Interviewer: What is the target?

Designer: It is a DinB-like domain-containing protein from Candidatus Curtissbacteria, possibly just one domain of it.

Interviewer: The binder is a 64-residue minibinder, and these are the sequences.

Target: MSESKSKEGTETKQEYRARFKDARDRFIAEVESMSEAELEEPVVDQFSAKDLMAHILEWDYSAMYNSRLFLAGEEPDLTPDYDNDLFNGVAVSIWRDKPGSVVLAQLKKSTQEVMDYIDSLTEQELFRDRGVRFIDDTGVKWVVNPSWFLGETEHDIGHAEQIADWKTRRAV

Starting binder: DLEEEIEEAIEEAEEALEDDDDDDDDDNWAERLEAIIDALKDFMDEGNPAAAVLLFKILKKVLK

Structure prediction before any mutation:
């Protein structure tokens, strides 16, 4: 049996926190410069920057909730993790009728809450292995713990790059 | 009866929004709760049960 994979690798809590902050700061920097009209334009497929903010912030709350369940010894609700498209569609629908500036404020709040939550955990809690695993659609087996729920740095960076690419295309 | 449970959760959430004694700067919480309620009502009207169930779970998490 191959060894299970962790999202963060072999980081300390301090390194994990810094990586999360750096990735999120990159994404927020891209959206802060956009007008209300720009926030509504499709930037990747049919998703606008507002839609990207919406699903990031809703994943933040899901991650914190599941981390609390996990640390309490309860079973996390992994339904969203097995159907990302449904969860992301719901997240977009929650915020569809709100201005992008409102959604940005929500994202900044959820970001601060995640940072505060990480700070509230010991390193042992953040990386705790209770034997819970998630098998993704490529067959990779992940160690499930708070660091797995909270750590979406490649996702944040990917979306920041999508927005940066969109801005480049518009400038030409 | 899932529909009845969802309607009760919506009523509970709407009562929570009417609470006037929230004196901190948690306008973000109230805005998010309102957005969730509105979306859940829309999914109930559309007859999209998978989305409604997921959003109902999100609503219950906000209310805890």
């Amino acid at each position: 049996m191959s060894e299970s994979k962790s999202k963060e690798g072999t980081e300390t809590k301090q390194e994990y926190r810094a990586r999360f902050k750096d990735a999120r700061d990159r994404f927020i920097a891209e959206v802060e410069s956009m007008s209300e009209a720009e926030l509504e334009e499709p930037v990747v497929d049919q998703f606008s920057a507002k839609d990207l903010m919406a699903h990031i912030l809703e994943w933040d709350y899901s991650a914190m909730y599941n981390s609390r369940l996990f640390l309490a010894g309860e079973e996390p609700d992994l339904t969203p993790d097995y159907d990302n498209d449904l969860f992301n569609g719901v997240a977009v629908s929650i915020w569809r009728d709100k201005p992008g500036s409102v959604v940005l404020a929500q994202l900044k709040k959820s970001t601060q809450e995640v940072m505060d939550y990480i700070d509230s955990l010991t390193e042992q809690e953040l990386f705790r292995d209770r034997g819970v695993r998630f098998i993704d659609d490529t067959g990779v087996k992940w160690v499930v713990n708070p660091s797995w729920f909270l750590g979406e740095t490649e996702h944040d960076i990917g979306h920041a790059e999508q927005i940066a690419d969109w801005k480049t295309r518009r400038a030409v | 009866d899932l529909e009845e449970e969802i309607e009760e959760a919506i009523e509970e959430a709407e009562e929570a929004l009417e609470d006037d004694d929230d004196d901190d700067d948690d306008d973000n919480w109230a805005e998010r709760l309102e957005a969730i309620i509105d979306a859940l009502k829309d999914f109930m009207d559309e007859g999209n049960p998978a989305a409604a169930v997921l959003l109902f779970k999100i609503l219950k998490k906000v209310l805890k």

Where do they meet?

Designer: The binder's second and third helices lie against a mostly helical site. There the target offers nonpolar side chains such as Leu86, Phe87, Val90, Ile94 and Trp95, along with charged Glu58, Asp77, Lys98 and Lys109. Every structure and outcome here is a computed prediction, with no measured affinity behind it.

Interviewer: The first step mutates the binder with Leu54Met, Lys61Gln and Lys64Gln. How does it fare?

Designer: It is favored by the calculation and becomes the current lead. On the third helix, Met54 keeps leucine's contacts with the target's Leu86, Phe87 and Val90 and also reaches Pro80, so its flexible chain may suit that nonpolar patch. Gln61 stays against the target's Tyr65 but gives up a salt bridge to Asp77, while position 64 still only grazes Tyr65. No single mutation can take the credit.

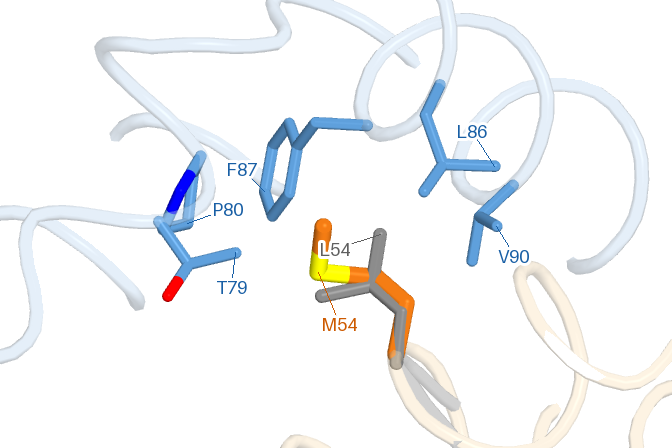
Leu54Met is shown beside the target's Pro80, Leu86, Phe87 and Val90, with the old side chain gray, the new one orange and target residues blue. These views use one predicted model apiece and draw its polar contacts as dashes; the description keeps to bonds found in a majority of the models.

Interviewer: What about Lys57Asn with Gln61Tyr?

Designer: The calculation is indifferent, so the current lead stays. The shorter Asn57 loses lysine's salt bridge to the target's Asp77 and hydrogen bond to Thr79. Tyr61 rests on the target's Tyr65 and forms its own hydrogen bond to Asp77, which may compensate.

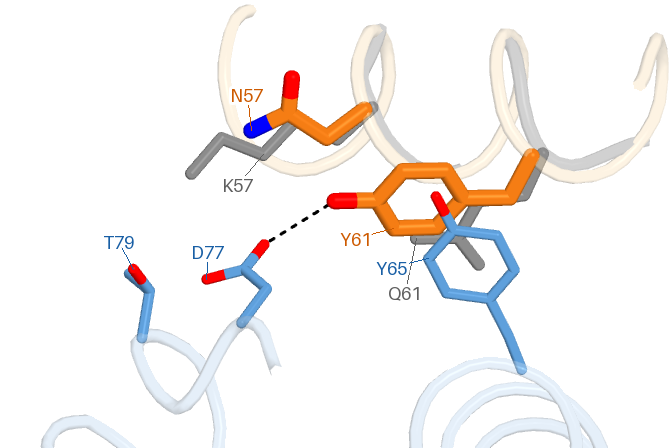
Gln61Tyr and Lys57Asn are drawn with the target's Tyr65, Asp77 and Thr79.

Interviewer: And Asp26Asn, Ala35Leu and Leu55Val?

Designer: Together they are neither favored nor disfavored. On the second helix, neutral Asn26 drops a salt bridge to the target's Lys109, while Leu35 adds Lys98 to alanine's contacts with Ile94 and Trp95. Val55 keeps the target's Val90 but falls short of Ile94. Gains and losses may cancel.

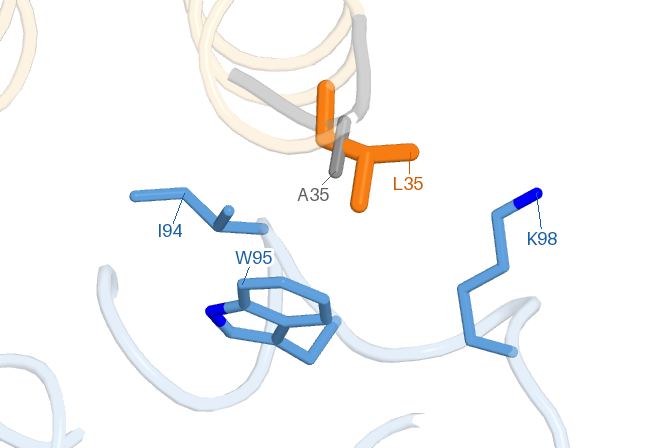
Ala35Leu appears with the target's Ile94, Trp95 and Lys98.

Interviewer: How do Arg32Met, Lys57Asn and Gln64Trp do?

Designer: They are strongly disfavored by the calculation. Met32, on the second helix, lies against the target's Tyr61 and Trp95 as arginine does, but cannot form its salt bridge with Glu58. Asn57 again loses its bonds, and Trp64 settles against the target's Tyr65 and Arg68. Since Asn57 is tolerated in an earlier combination, I suspect the lost arginine, though it isn't isolated.

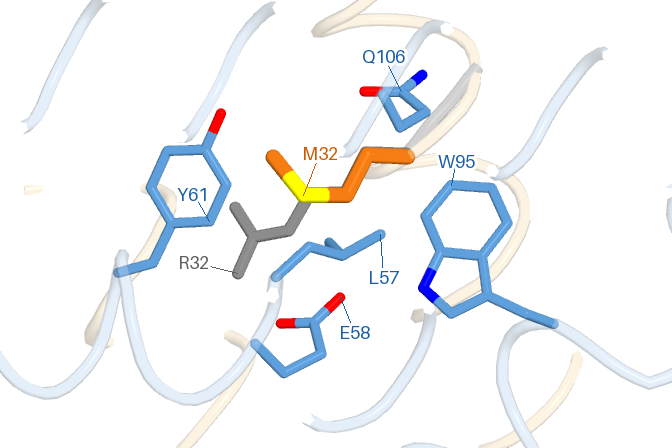
Arg32Met is shown among the target's Glu58, Tyr61 and Trp95.

Interviewer: Next come Arg32Tyr, Ala50Phe and Gln61Ser.

Designer: The calculation disfavors these heavily. Tyr32 hydrogen-bonds to the target's Glu58 and touches Tyr61, Trp95 and Gln106, yet a neutral hydroxyl may be a poor substitute for a positive charge. The binder's Asn28 also loses its hold on Gln106. Phe50 only brushes the target's Leu86, where alanine sits snugly, and Ser61 stays on Tyr65.

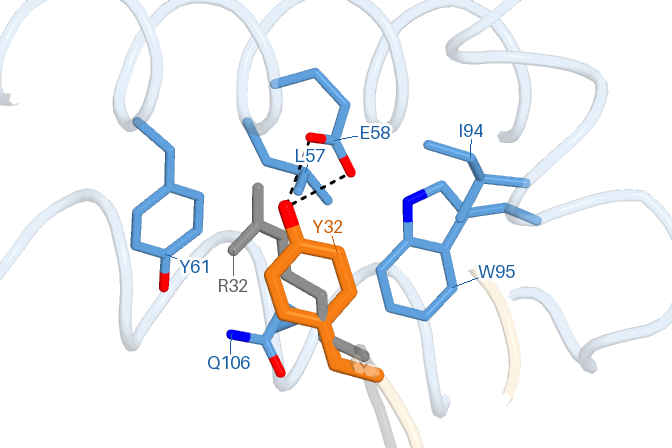
Arg32Tyr is drawn with the target's Glu58, Tyr61, Trp95 and Gln106.

Interviewer: What happens with Ala35Tyr and Gln64Tyr?

Designer: That pair is disfavored. Tyr35 keeps the target's Trp95 and reaches Lys98, but loses Ile94, perhaps because the ring is too bulky to sit where alanine does. At the binder's tip, Tyr64 makes fuller contact with the target's Tyr65, without rescuing the design.

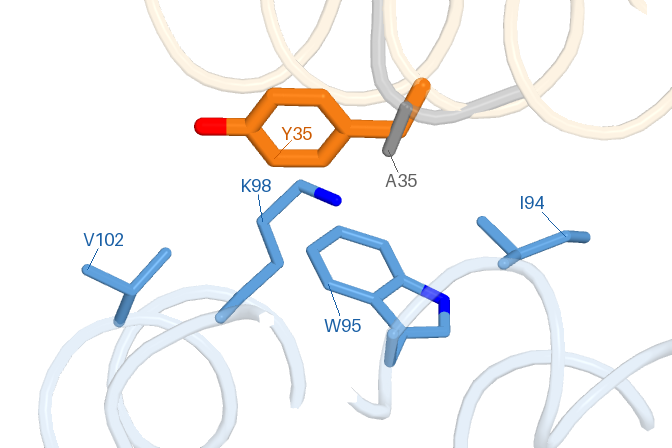
Ala35Tyr appears beside the target's Ile94, Trp95, Lys98 and Val102.

Interviewer: And Glu31Val, Arg32Glu and Ala51Val?

Designer: These are disfavored by a wide margin. Glu32 puts a negative charge beside the target's Glu58, so attraction probably turns to repulsion, despite a new hydrogen bond to Gln106. Val31 trades the target's Val102 for Trp95, and position 51 remains in only faint contact with Leu86 and Val90.

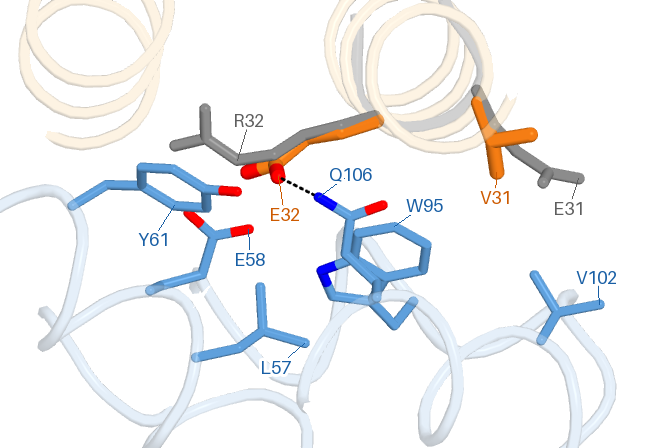
Arg32Glu and Glu31Val are shown with the target's Glu58, Tyr61, Trp95, Val102 and Gln106.

Interviewer: What of Arg32Pro, Glu34Leu and Phe43Leu?

Designer: The calculation strongly disfavors them and cannot place the binder reliably, so there are no new contacts to read. Proline removes the charge that pairs with the target's Glu58 and, lacking a backbone NH, may disrupt the second helix. Beforehand, Glu34 only skims the target's Lys98 and Phe43 rests on Ser93; their part is unknown.

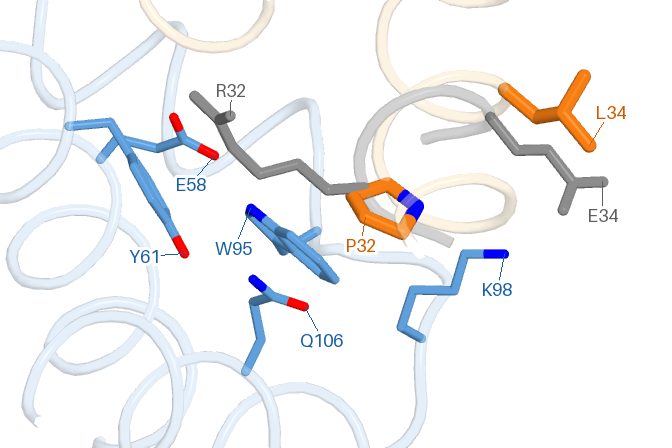
Arg32Pro and Glu34Leu are drawn with the target's Glu58, Tyr61, Trp95 and Lys98.

Interviewer: How about Asn28Phe with Leu55Ala?

Designer: This step is favored by the calculation, and both mutations carry forward into the current lead. Phe28 gives up asparagine's hydrogen bond to the backbone of the target's Ala105, but lies across Ala105, Gln106 and Lys109 and keeps its own backbone bond to Gln106. A ring plausibly suits the nonpolar parts of those side chains. Ala55 withdraws from the target's Ile94 and scarcely meets Val90. Elsewhere, the binder's Asp25 pairs with Lys109, Glu31 bonds to Gln106 and Phe43 reaches Val90. Either mutation could be responsible.

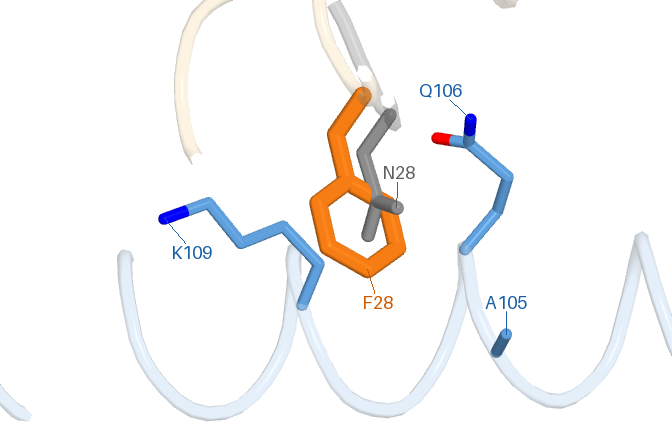
Asn28Phe appears against the target's Ala105, Gln106 and Lys109.

Interviewer: From there, what do Ala35Thr, Ala51Val and Lys57Ala do?

Designer: They come out disfavored. Ala57 loses lysine's bonds to the target's Asp77 and Thr79, with nothing replacing them. Thr35 adds contact with Lys98 but brings a hydroxyl to the target's largely nonpolar Ile94 and Trp95. Val51 presses on the target's Val90, while the binder's Phe43 loses that contact. Any of these could contribute.

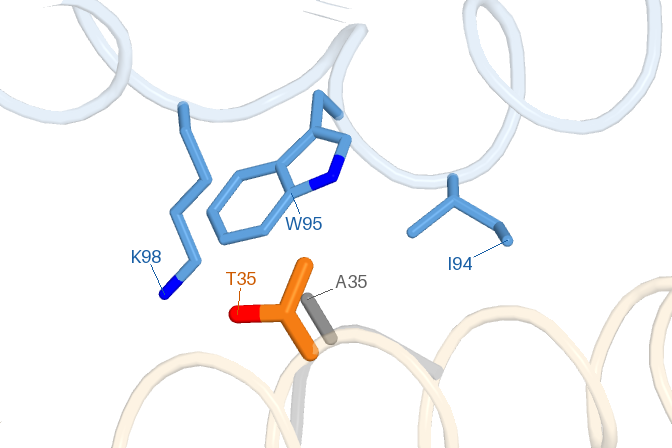
Ala35Thr is shown with the target's Ile94, Trp95 and Lys98.

Interviewer: And Ala35Val with Ala50Leu?

Designer: The calculation has no real preference. Val35 touches the target's Ile94, Trp95 and Lys98, as leucine does there, and Leu50 keeps alanine's contact with Leu86. Both positions seem to accept a moderate nonpolar side chain without profiting from it.

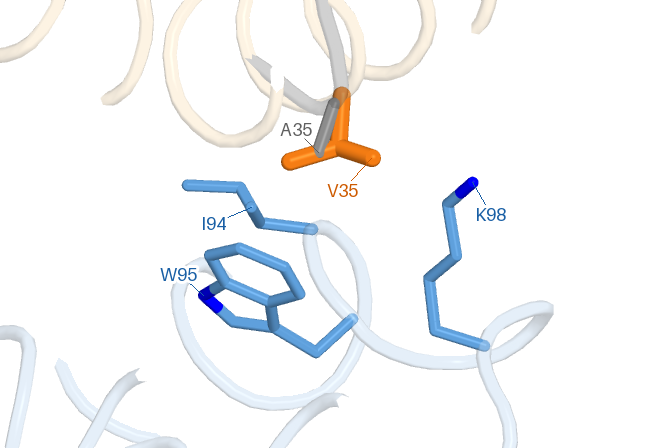
Ala35Val is drawn beside the target's Ile94, Trp95 and Lys98.

Interviewer: What about Ala39Pro, Ala55Lys and Gln61Asn?

Designer: That combination is sharply disfavored. Pro39 loosens alanine's contact with the target's Ile94 and may kink the second helix. Lys55 reaches the target's Val90 and Ile94 and hydrogen-bonds to Ser93, but carrying a charge into this nonpolar patch could be costly. Asn61 stays on the target's Tyr65.

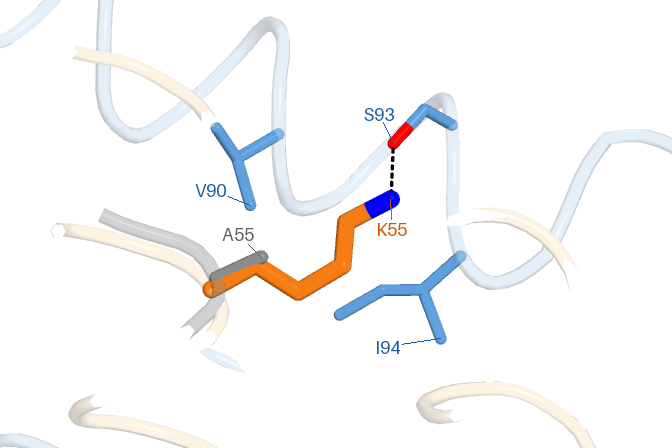
Ala55Lys appears with the target's Val90, Ser93 and Ile94.

Interviewer: Then Asp22Ala, Asp24Glu and Glu31Ile?

Designer: The result is essentially level with the current lead. Binder positions 22 and 24 make no lasting contact before or after. Ile31 exchanges a hydrogen bond to the target's Gln106 for nonpolar contact with Trp95, apparently an even trade.

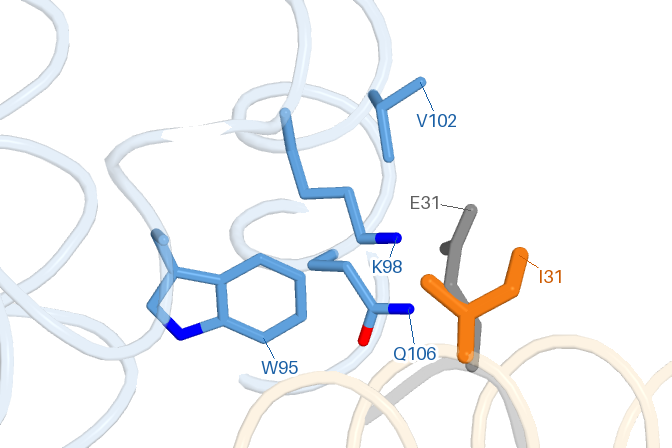
Glu31Ile is shown near the target's Trp95, Lys98, Val102 and Gln106.

Interviewer: How do Glu31Thr and Ala50Lys compare?

Designer: They are neither favored nor disfavored by the calculation. Thr31 likewise swaps the target's Gln106 for Trp95. Lys50 still leans on the target's Leu86, presumably through its hydrocarbon stem, leaving the charge in solvent.

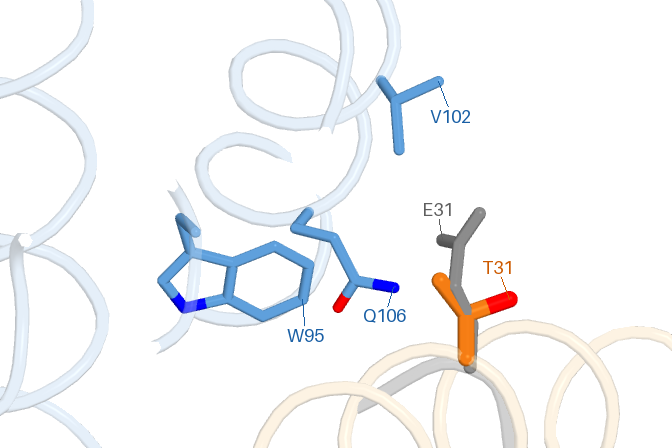
Glu31Thr is drawn with the target's Trp95, Val102 and Gln106.

Interviewer: And Ala51Val, Lys57Arg and Ile58Arg?

Designer: The calculation disfavors this set. Arg57 preserves the bonds to the target's Asp77 and Thr79. Arg58 keeps contact with the target's Phe87, but puts a charge where isoleucine offers a nonpolar surface. Val51 again presses on Val90, and the binder's Asp25 loses its salt bridge to Lys109. The new charge or crowding at 51 may be the cost.

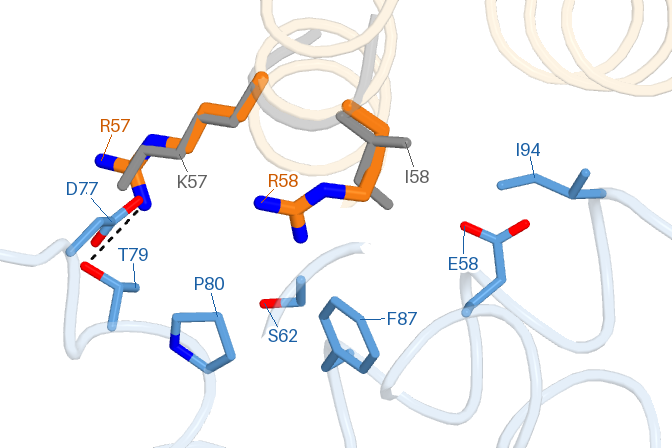
Ile58Arg and Lys57Arg appear with the target's Asp77, Thr79, Pro80 and Phe87.

Interviewer: What do Phe43Trp, Ala51Met and Gln64Glu give?

Designer: They give a disfavored design. Trp43 retains contact with the target's Val90 and Ser93, Glu64 retains a hydrogen bond to Tyr65, and Met51 gains firmer contact with Gly89 and Val90. The contacts don't explain the drop, though every step that enlarges binder position 51 is disfavored.

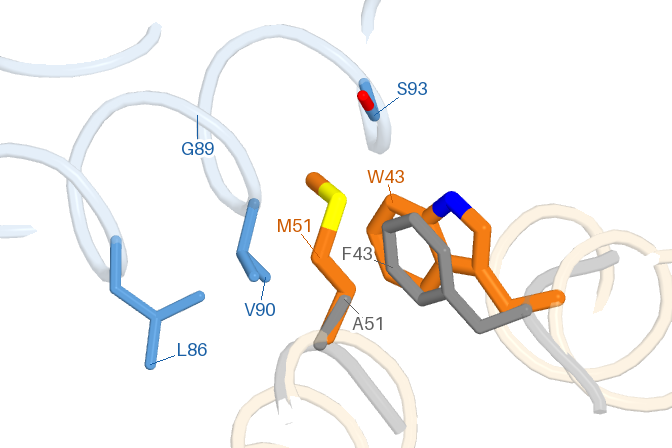
Ala51Met and Phe43Trp are shown with the target's Leu86, Gly89, Val90 and Ser93.

Interviewer: What about Glu31Val, Ala55Phe and Gln61Arg?

Designer: Against the current lead, they are disfavored. Val31 moves from the target's Gln106 to Trp95, and Arg61 restores a salt bridge to Asp77. Phe55 spreads over the target's Val90, Ser93 and Ile94, but the binder's Phe43 loses Val90 and Ser93, Ile58 loses Phe87, and Asp42 sits near the target's like-charged Asp97. The new ring may be displacing its neighbors.

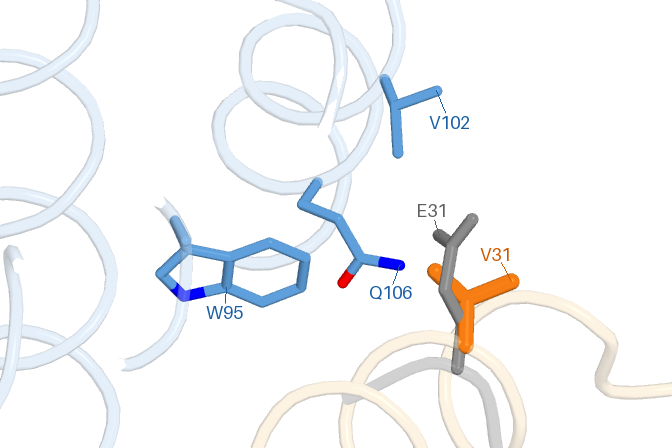
Glu31Val is drawn near the target's Trp95, Val102 and Gln106.

Interviewer: And Glu31Thr with Ala51Gly?

Designer: The calculation sees little difference. Thr31 again meets the target's Trp95 instead of Gln106, and Gly51, like alanine, hardly reaches Leu86 or Val90. The binder's Asp42 nears the target's Asp97 here too, with no evident net cost.

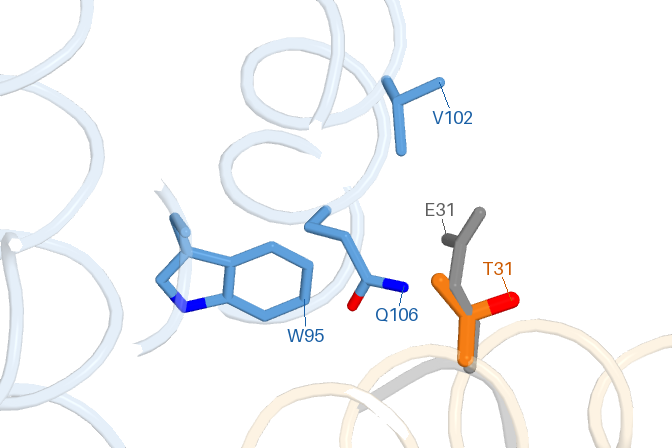
Glu31Thr appears beside the target's Trp95, Val102 and Gln106.

Interviewer: Which design comes out best overall?

Designer: The one carrying Asn28Phe, Leu54Met, Leu55Ala, Lys61Gln and Lys64Gln. The calculation favors it over the start and models its interface confidently.

Final binder: DLEEEIEEAIEEAEEALEDDDDDDDDDFWAERLEAIIDALKDFMDEGNPAAAVMAFKILKQVLQ

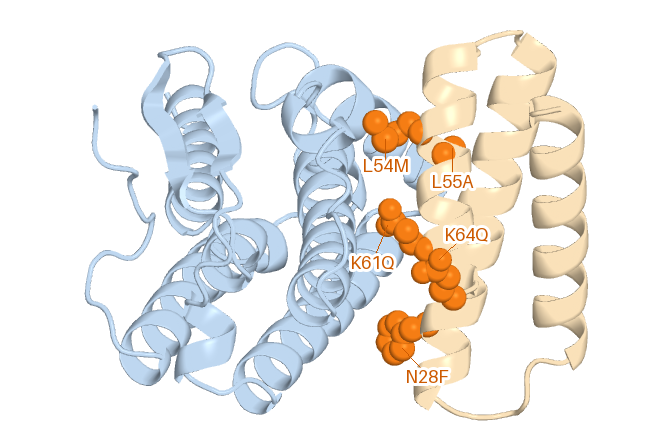
The final complex is shown with the target pale blue, the binder pale orange and side chains that differ from the start as orange spheres.

Interviewer: So what does this target want from a binder?

Designer: The mutations come in groups, so these are inferences. The predictions most clearly favor arginine at binder position 32, pairing with the target's Glu58 beside Tyr61 and Trp95; every step replacing it is strongly disfavored. The favored design also has a ring at 28 across the target's Ala105, Gln106 and Lys109, and methionine at 54 against Pro80, Leu86, Phe87 and Val90.

Around those, the predictions favor nonpolar binder residues: Ile36 and Ala39 against Ile94, Phe43 against Val90, and Ile58 against Phe87. Position 35 suits alanine, valine or leucine, while 51 and 55 do best kept small. The target's Asp77 appears to want a partner, such as the binder's Lys57, and glutamines at 61 and 64 suffice beside its Tyr65. Binder positions 31 and 50 allow some variety.

The predictions argue against proline within the second helix, negative charge facing the target's Glu58, positive charge at binder positions 55 and 58, and large rings at 35 and 55. Added contact alone often fails to make a design more favored.